Recognition of 8-oxo-dGTP diphosphatase by a helical minibinder

A lone tyrosine stood on a strand at the chosen site of 8-oxo-dGTP diphosphatase, in a surface made up of strands, loops and a stretch of helix. This enzyme was the target for a minibinder of 94 residues.

Target sequence: MKRLHIVAAIILNAEKSQVFITKRPDKVHKGGFWEFPGGKVEAGESAEQALIRELNEEIGINSTELDIFESLSHDYPDKSLYFDFFTVTQFDNQPYGKEGQEGLWVSISSLKEYEFPEANVPVLNKVVEQFSS

Starting binder: QLSKESEEVLDEFEKNYEKLKKEAEEKFPNVDFEKIFKGFEELLKAFEEKMEKDPEKALDEAFEKVFDKMNEDDKKAFRYMYYHFYLLVLLYYN

The two are predicted to dock like this:
Amino acid sequence: MKRLHIVAAIILNAEKSQVFITKRPDKVHKGGFWEFPGGKVEAGESAEQALIRELNEEIGINSTELDIFESLSHDYPDKSLYFDFFTVTQFDNQPYGKEGQEGLWVSISSLKEYEFPEANVPVLNKVVEQFSS
Amino acid sequence: QLSKESEEVLDEFEKNYEKLKKEAEEKFPNVDFEKIFKGFEELLKAFEEKMEKDPEKALDEAFEKVFDKMNEDDKKAFRYMYYHFYLLVLLYYN
């Protein structure tokens, strides 16, 4: 059975009042929408190892505190798609778009004003619900 | 003619579109979604012609070829649907 495992980060500042999000240039195939940084889990990696690697590659941080926030799965004939979203609350360095993407700290209260892919809406709603106050 | 993998991608993609059809057409009332779906079929054809060991690179090149021909309304609708399509391609080709 073929499997694809994706990890993504909800990167929070110390006060947990802001989240770091990225947006690729409009002309590239994943461009035009804001996203939580992340990528594919490769052979021989745990989900946490993959996310630490992806965050260093994509936004230049060294993550030190990762906690599972939401797990989703979807089954197709002979194939499975898995998502793990982590909150990332402690890290070294300042995040930036290391691969040429735009990077932005946004307040939790304003997060829904940013356009995300439809598939991310449930996770986006959970972030706002849990970290608003 | 598309490979078996690409035909399976389109089949699953069509099933998802049927679930979201009403919402998509309400969000983009000036867009012909039959045309948008043909755009994804063209993308897969271009992807197969340029396929390498790295599906992401092949997708990026195929995307640009199809996307640059679209008007602005069609571009927005195509992007709205693209993320699920992208995951299916990775799933079936990875």

Each step altered the current lead, meaning the best design up to that point. All structures and binding outcomes came from computed models, and none was measured.

The first step put methionine in place of Leu91, on the binder's fourth helix, and the variant was predicted to be a worse binder than the starting design. Leucine had rested against the target's Leu4, Tyr76 and Lys79. Methionine kept these neighbours and also reached Ser80 and Leu81, so wider contact brought no advantage. The compact, branched shape of leucine may have suited these strands better, and it stayed.

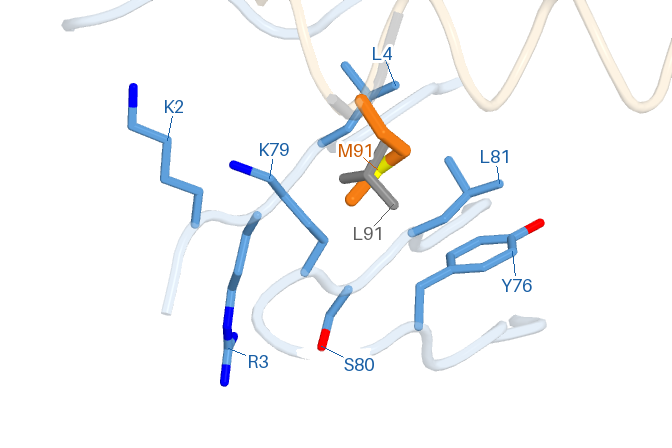
Methionine in place of Leu91 near target Leu4, Tyr76 and Lys79, with the old side chain gray, the new one orange and target residues blue. Each close-up shows one of several predicted models, with close polar atoms joined by dashes; the discussion ignores those that don't recur across predictions.

Leucine in place of Glu56, on the third helix, was predicted to leave the design a far poorer binder. Glutamate had formed a hydrogen bond with His29 in a target loop, which a hydrocarbon side chain could not replace. The variant could not be placed reliably on the target, so a need for polarity here was only an inference. Glutamate was retained.

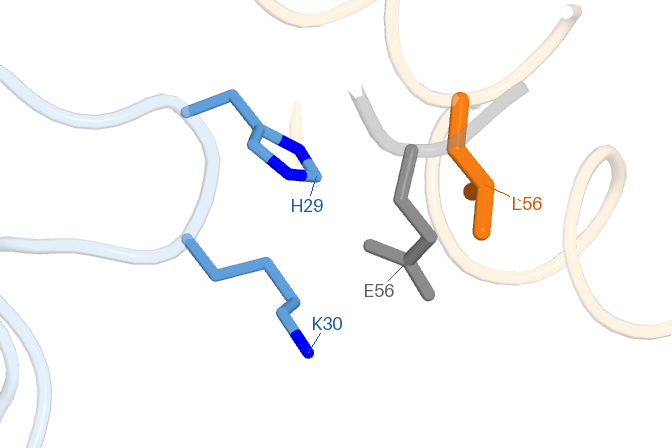
Leucine in place of Glu56, laid onto the earlier design's pose, beside target His29 and Lys30.

With methionine in place of Glu12 and asparagine in place of Tyr82, interaction with the target was expected to be disfavoured. Glu12, on the first helix, had leaned on target Tyr76. Tyr82, on the fourth, had lain against target His29 and Lys30 and hydrogen-bonded to the histidine. Asparagine might have been too short to do the same, but the variant's modelled position was uncertain and neither change was tested alone. Both were dropped.

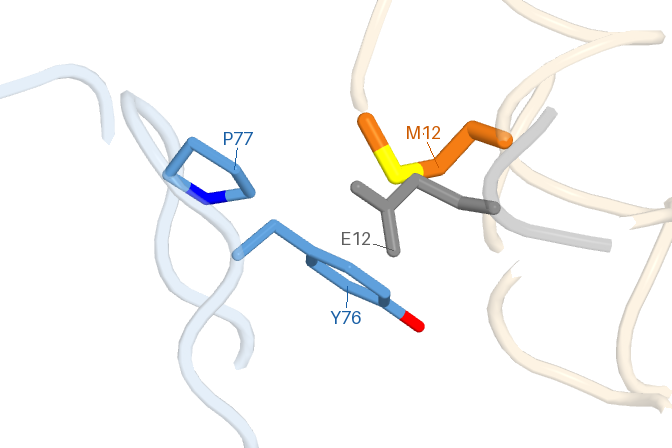
Methionine in place of Glu12, beside target Tyr76 and Pro77.

Relative to the current lead, lysine in place of Tyr83 greatly weakened the predicted association. This fourth-helix tyrosine had covered the target's Pro117 and Ala119. No dependable arrangement emerged for the variant, but a flexible, charged chain was plausibly a poor substitute for a flat ring over such nonpolar residues. Tyrosine remained.

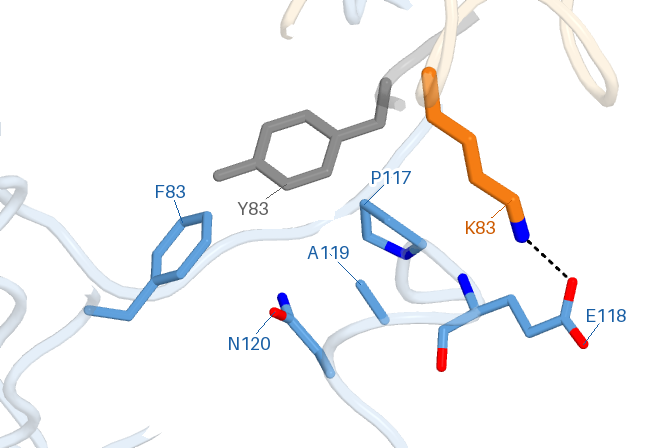
Lysine in place of Tyr83, near target Pro117, Glu118 and Ala119.

Swapped into the current lead, glutamine in place of Glu56 impaired modelled binding and was discarded. The hydrogen bond to target His29 survived, and binder Asp60 gained a salt bridge with target Arg24. However, binder His84 lost its hydrogen bond to target Tyr76, and binder Leu91 drew away from target Leu4. Together with the larger setback from leucine, this suggested that position 56 benefited from negative charge as well as hydrogen bonding.

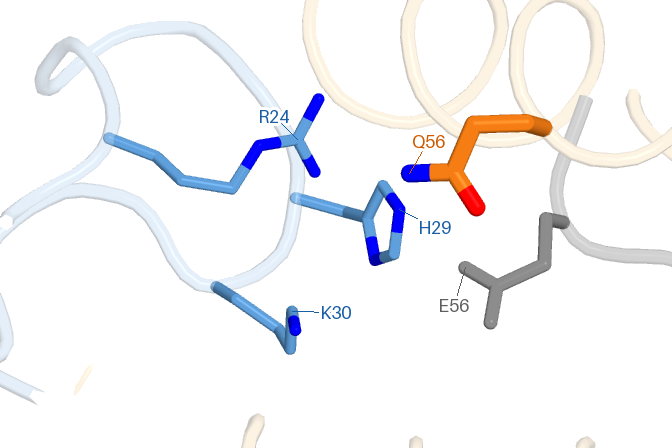
Glutamine in place of Glu56, with target Arg24, His29 and Lys30.

The variant with tyrosine in place of Phe63, on the third helix, was predicted to bind about as well as the current lead. The ring still lay against target Val28 and His29 and now reached Lys27. Elsewhere, binder Tyr80 met target Glu118, while the bond from binder His84 to target Tyr76 disappeared. Gains and losses may have cancelled, and the change was not kept.

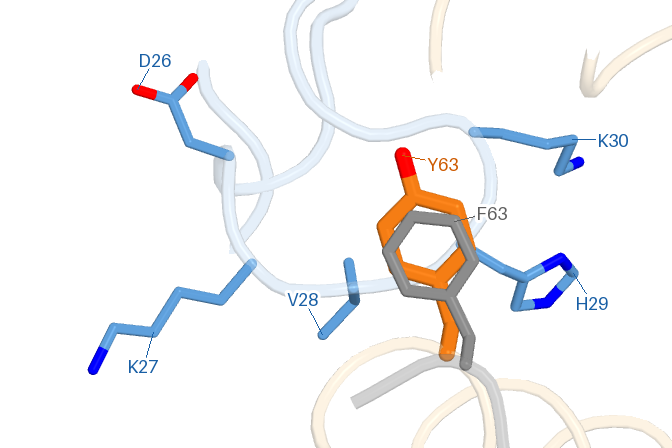
Tyrosine in place of Phe63, beside target Lys27, Val28 and His29.

Lysine in place of Glu23, together with asparagine in place of His84, was predicted to leave binding essentially unchanged. On the first helix, lysine turned a close approach of like charges into a salt bridge with target Glu118. On the fourth, asparagine gave up the hydrogen bond to target Tyr76 and only grazed Ala119. An electrostatic gain could have offset the lost bond, although the pairing concealed the separate effects. Neither change went forward.

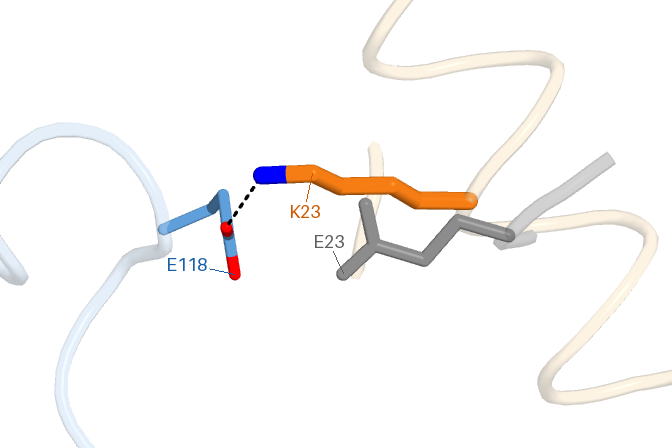
Lysine in place of Glu23, beside target Glu118.

With phenylalanine in place of Tyr80 and glutamine in place of Asn94, interaction was predicted to be favoured, and this variant became the current lead. Either ring at position 80, on the fourth helix, only brushed target Phe33 and Glu118. At the binder's tail, asparagine had hydrogen-bonded to target Lys40 and, through its own backbone, to Lys2. Glutamine bonded instead to the backbone of target Arg3. Its longer reach or the more hydrophobic ring could have helped, but neither could be credited alone.

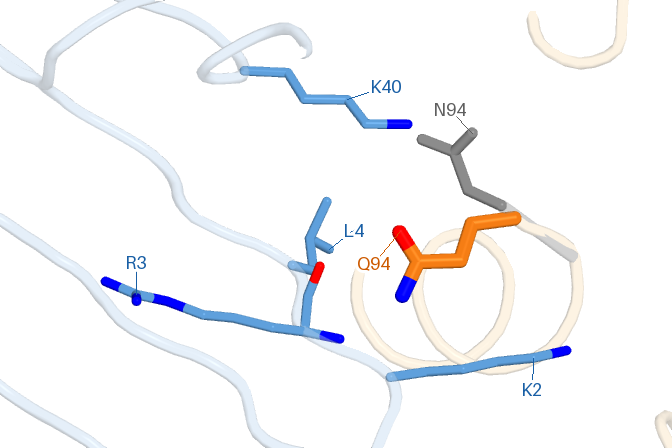
Glutamine in place of Asn94, with target Lys2, Arg3 and Lys40.

Relative to that lead, methionine in place of Arg79, on the fourth helix, strengthened the computed association and was carried forward. Arginine had hydrogen-bonded to the backbone of target Asp26, whereas methionine settled against target Phe33, as binder Phe80 now did too. The binder's Glu56 and Asp60 lost their hydrogen bonds to target His29, but Glu56 gained a salt bridge with target Lys40, and binder Asn16 bonded to target Glu118. A pliable nonpolar chain probably suited the aromatic ring of Phe33, though the wider rearrangement may also have contributed.

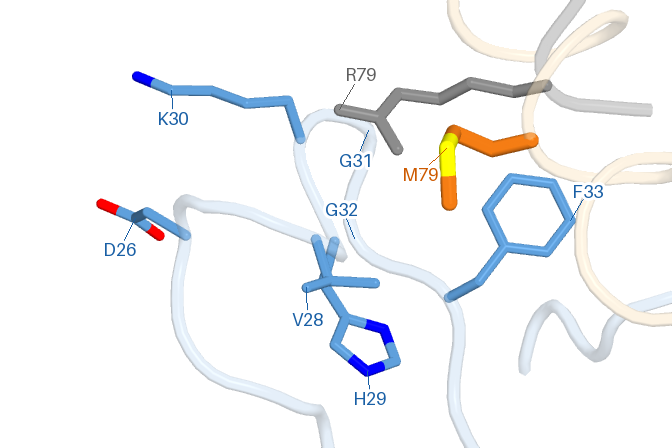
Methionine in place of Arg79, near target Asp26, Lys30 and Phe33.

Introduced into the first helix, lysine in place of Ala24 boosted predicted binding and joined the current lead. Alanine had made no lasting contact. Lysine lay along target Glu118 and formed a salt bridge with it, while binder Leu20 eased away from that glutamate and binder Phe80 gained contact with target Val121. The likely benefit was a positive charge on a chain long enough to meet the carboxylate.

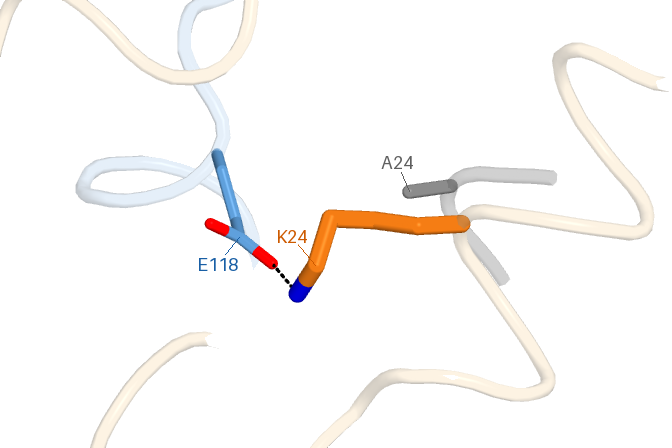
Lysine in place of Ala24, beside target Glu118.

The variant with histidine in place of Leu91 was predicted to be a far worse binder than the current lead and was set aside. By now leucine was nestled among the target's Lys2, Arg3, Tyr76, Lys79, Ser80 and Leu81. Histidine reached Leu4 and hydrogen-bonded to the backbone of Ser80, but lost Lys2, Tyr76 and Leu81. A flat, polar ring apparently could not repay the lost packing with a hydrogen bond. As with methionine, the result pointed to a preference for leucine's shape.

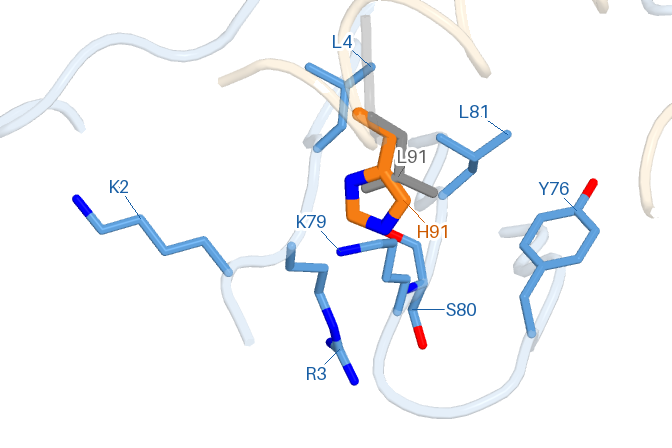
Histidine in place of Leu91, among target Arg3, Leu4, Tyr76, Lys79, Ser80 and Leu81.

Asparagine in place of Leu20, on the first helix, was predicted to leave the binder much as it was. Both side chains only skimmed target Glu118, which probably explained why polarity mattered little here. Leucine stayed.

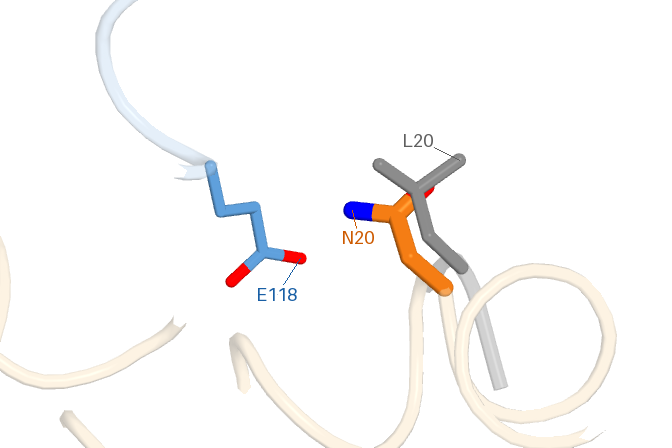
Asparagine in place of Leu20, near target Glu118.

When asparagine in place of Leu20 was combined with aspartate in place of Glu64, the modelled interaction was largely unaffected. Position 20 again only skimmed target Glu118. On the third helix, the shorter acid kept the charge and gave up a glancing contact with target Val28. Both positions seemed peripheral, and neither change was adopted.

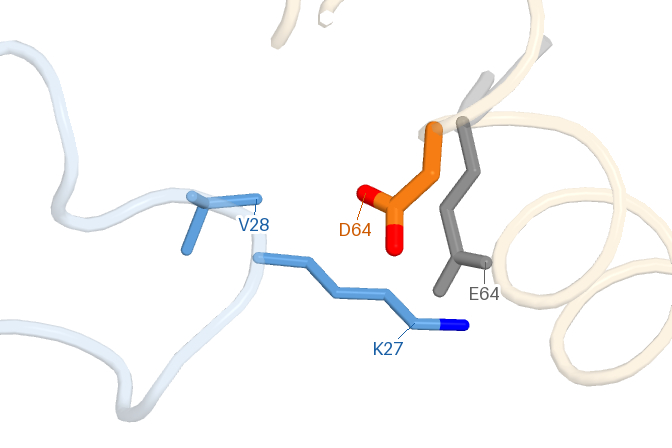
Aspartate in place of Glu64, near target Lys27 and Val28.

Relative to the current lead, phenylalanine in place of Tyr92 did not appreciably alter the predicted association. Near the end of the fourth helix, the ring stayed against target Lys79 and also met Tyr76, which lost its hydrogen bond from binder His84. The binder's Leu20 and Phe67 gained contacts with target Glu118 and Lys30, respectively. The hydroxyl appeared dispensable, but the lead kept its tyrosine.

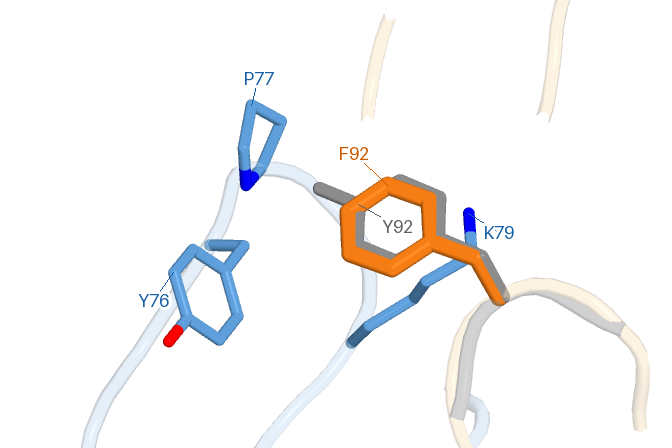
Phenylalanine in place of Tyr92, beside target Tyr76, Pro77 and Lys79.

Swapped into the third helix, tyrosine in place of Phe67 made little difference to computed binding. Phenylalanine had lacked a consistent partner, whereas tyrosine rested on target Lys30 and hydrogen-bonded to the backbone of Lys30 and Gly31. These added contacts did not explain the neutral result, and the change was left behind.

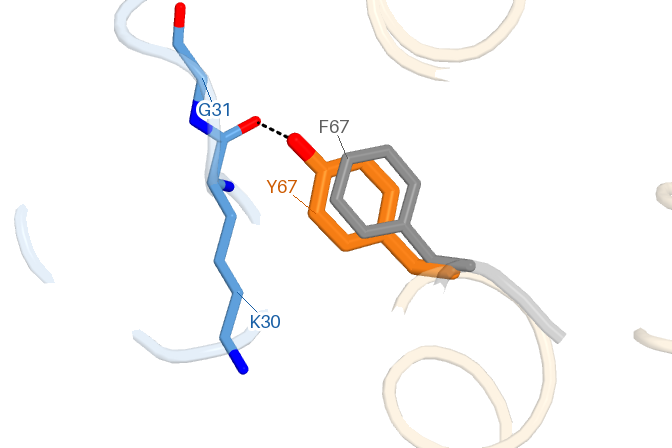
Tyrosine in place of Phe67, beside target Lys30 and Gly31.

The variant with phenylalanine in place of Tyr93 was expected to be about as good a binder as the current lead. Neither ring at this fourth-helix position engaged the target steadily, so the hydroxyl presumably had no part in the interface. The lead was unchanged.

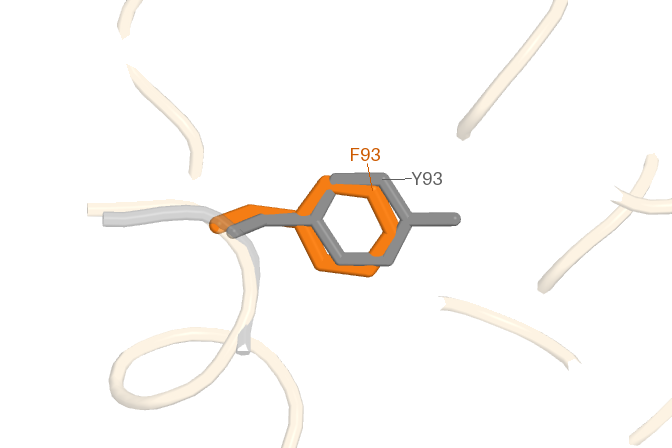
Phenylalanine in place of Tyr93, with no target residue close enough to be drawn.

Leucine in place of Tyr92 was predicted to leave the design a poorer binder and was not retained. Leucine still touched target Lys79, and its backbone gained a hydrogen bond to target Lys2, so the contacts offered no clear cause. Since phenylalanine had been tolerated, a broad aromatic face may have supported the long side chain of Lys79 better.

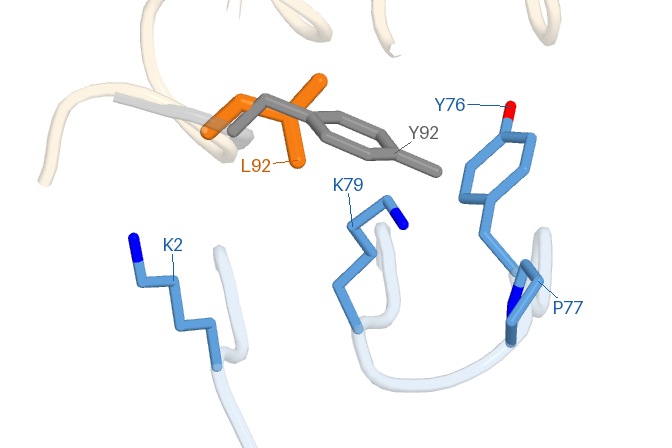
Leucine in place of Tyr92, with target Lys2, Tyr76 and Lys79.

The best design overall thus carried lysine in place of Ala24, methionine in place of Arg79, phenylalanine in place of Tyr80 and glutamine in place of Asn94. It was predicted to bind far better than the starting design, and its interface was modelled with confidence.

Final binder: QLSKESEEVLDEFEKNYEKLKKEKEEKFPNVDFEKIFKGFEELLKAFEEKMEKDPEKALDEAFEKVFDKMNEDDKKAFMFMYYHFYLLVLLYYQ

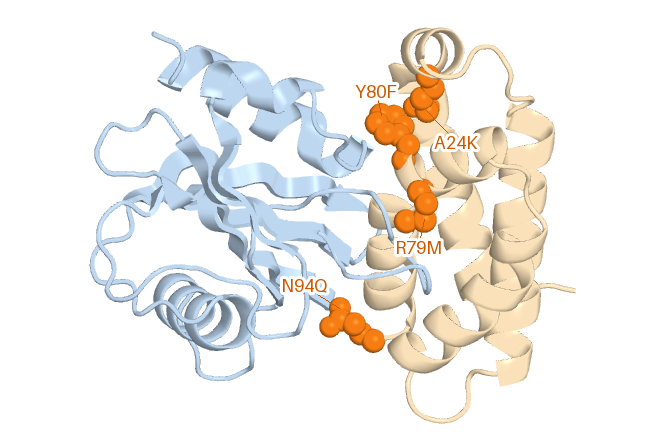
The whole final complex, with the target pale blue, the binder pale orange and the side chains that differ from the start as orange spheres.

The predictions favoured a largely nonpolar fourth helix as the centre of the interface. The binder's Met79 and Phe80 covered target Phe33, its Tyr83 lay on target Pro117, and its Leu87, Leu88 and Leu91 fitted against the target strands bearing Leu4, Tyr76 and Leu81. An aromatic ring at binder position 92 suited target Lys79. Around this centre they favoured complementary charges, with binder Lys24 facing target Glu118 and binder Glu56 facing target Lys40. Hydrogen bonds from binder His84 to target Tyr76, and from binder Gln94 to target Lys2 and Arg3, accompanied them, although the changes at 80 and 94 were only ever tested together.

The predictions disfavoured removing the charge at binder position 56, putting lysine at 83, exchanging leucine at 91 for methionine or histidine, trading the ring at 92 for leucine, and pairing methionine at 12 with asparagine at 82. The changes tried at 20, 63, 64, 67 and 93 offered little, even where they added contacts.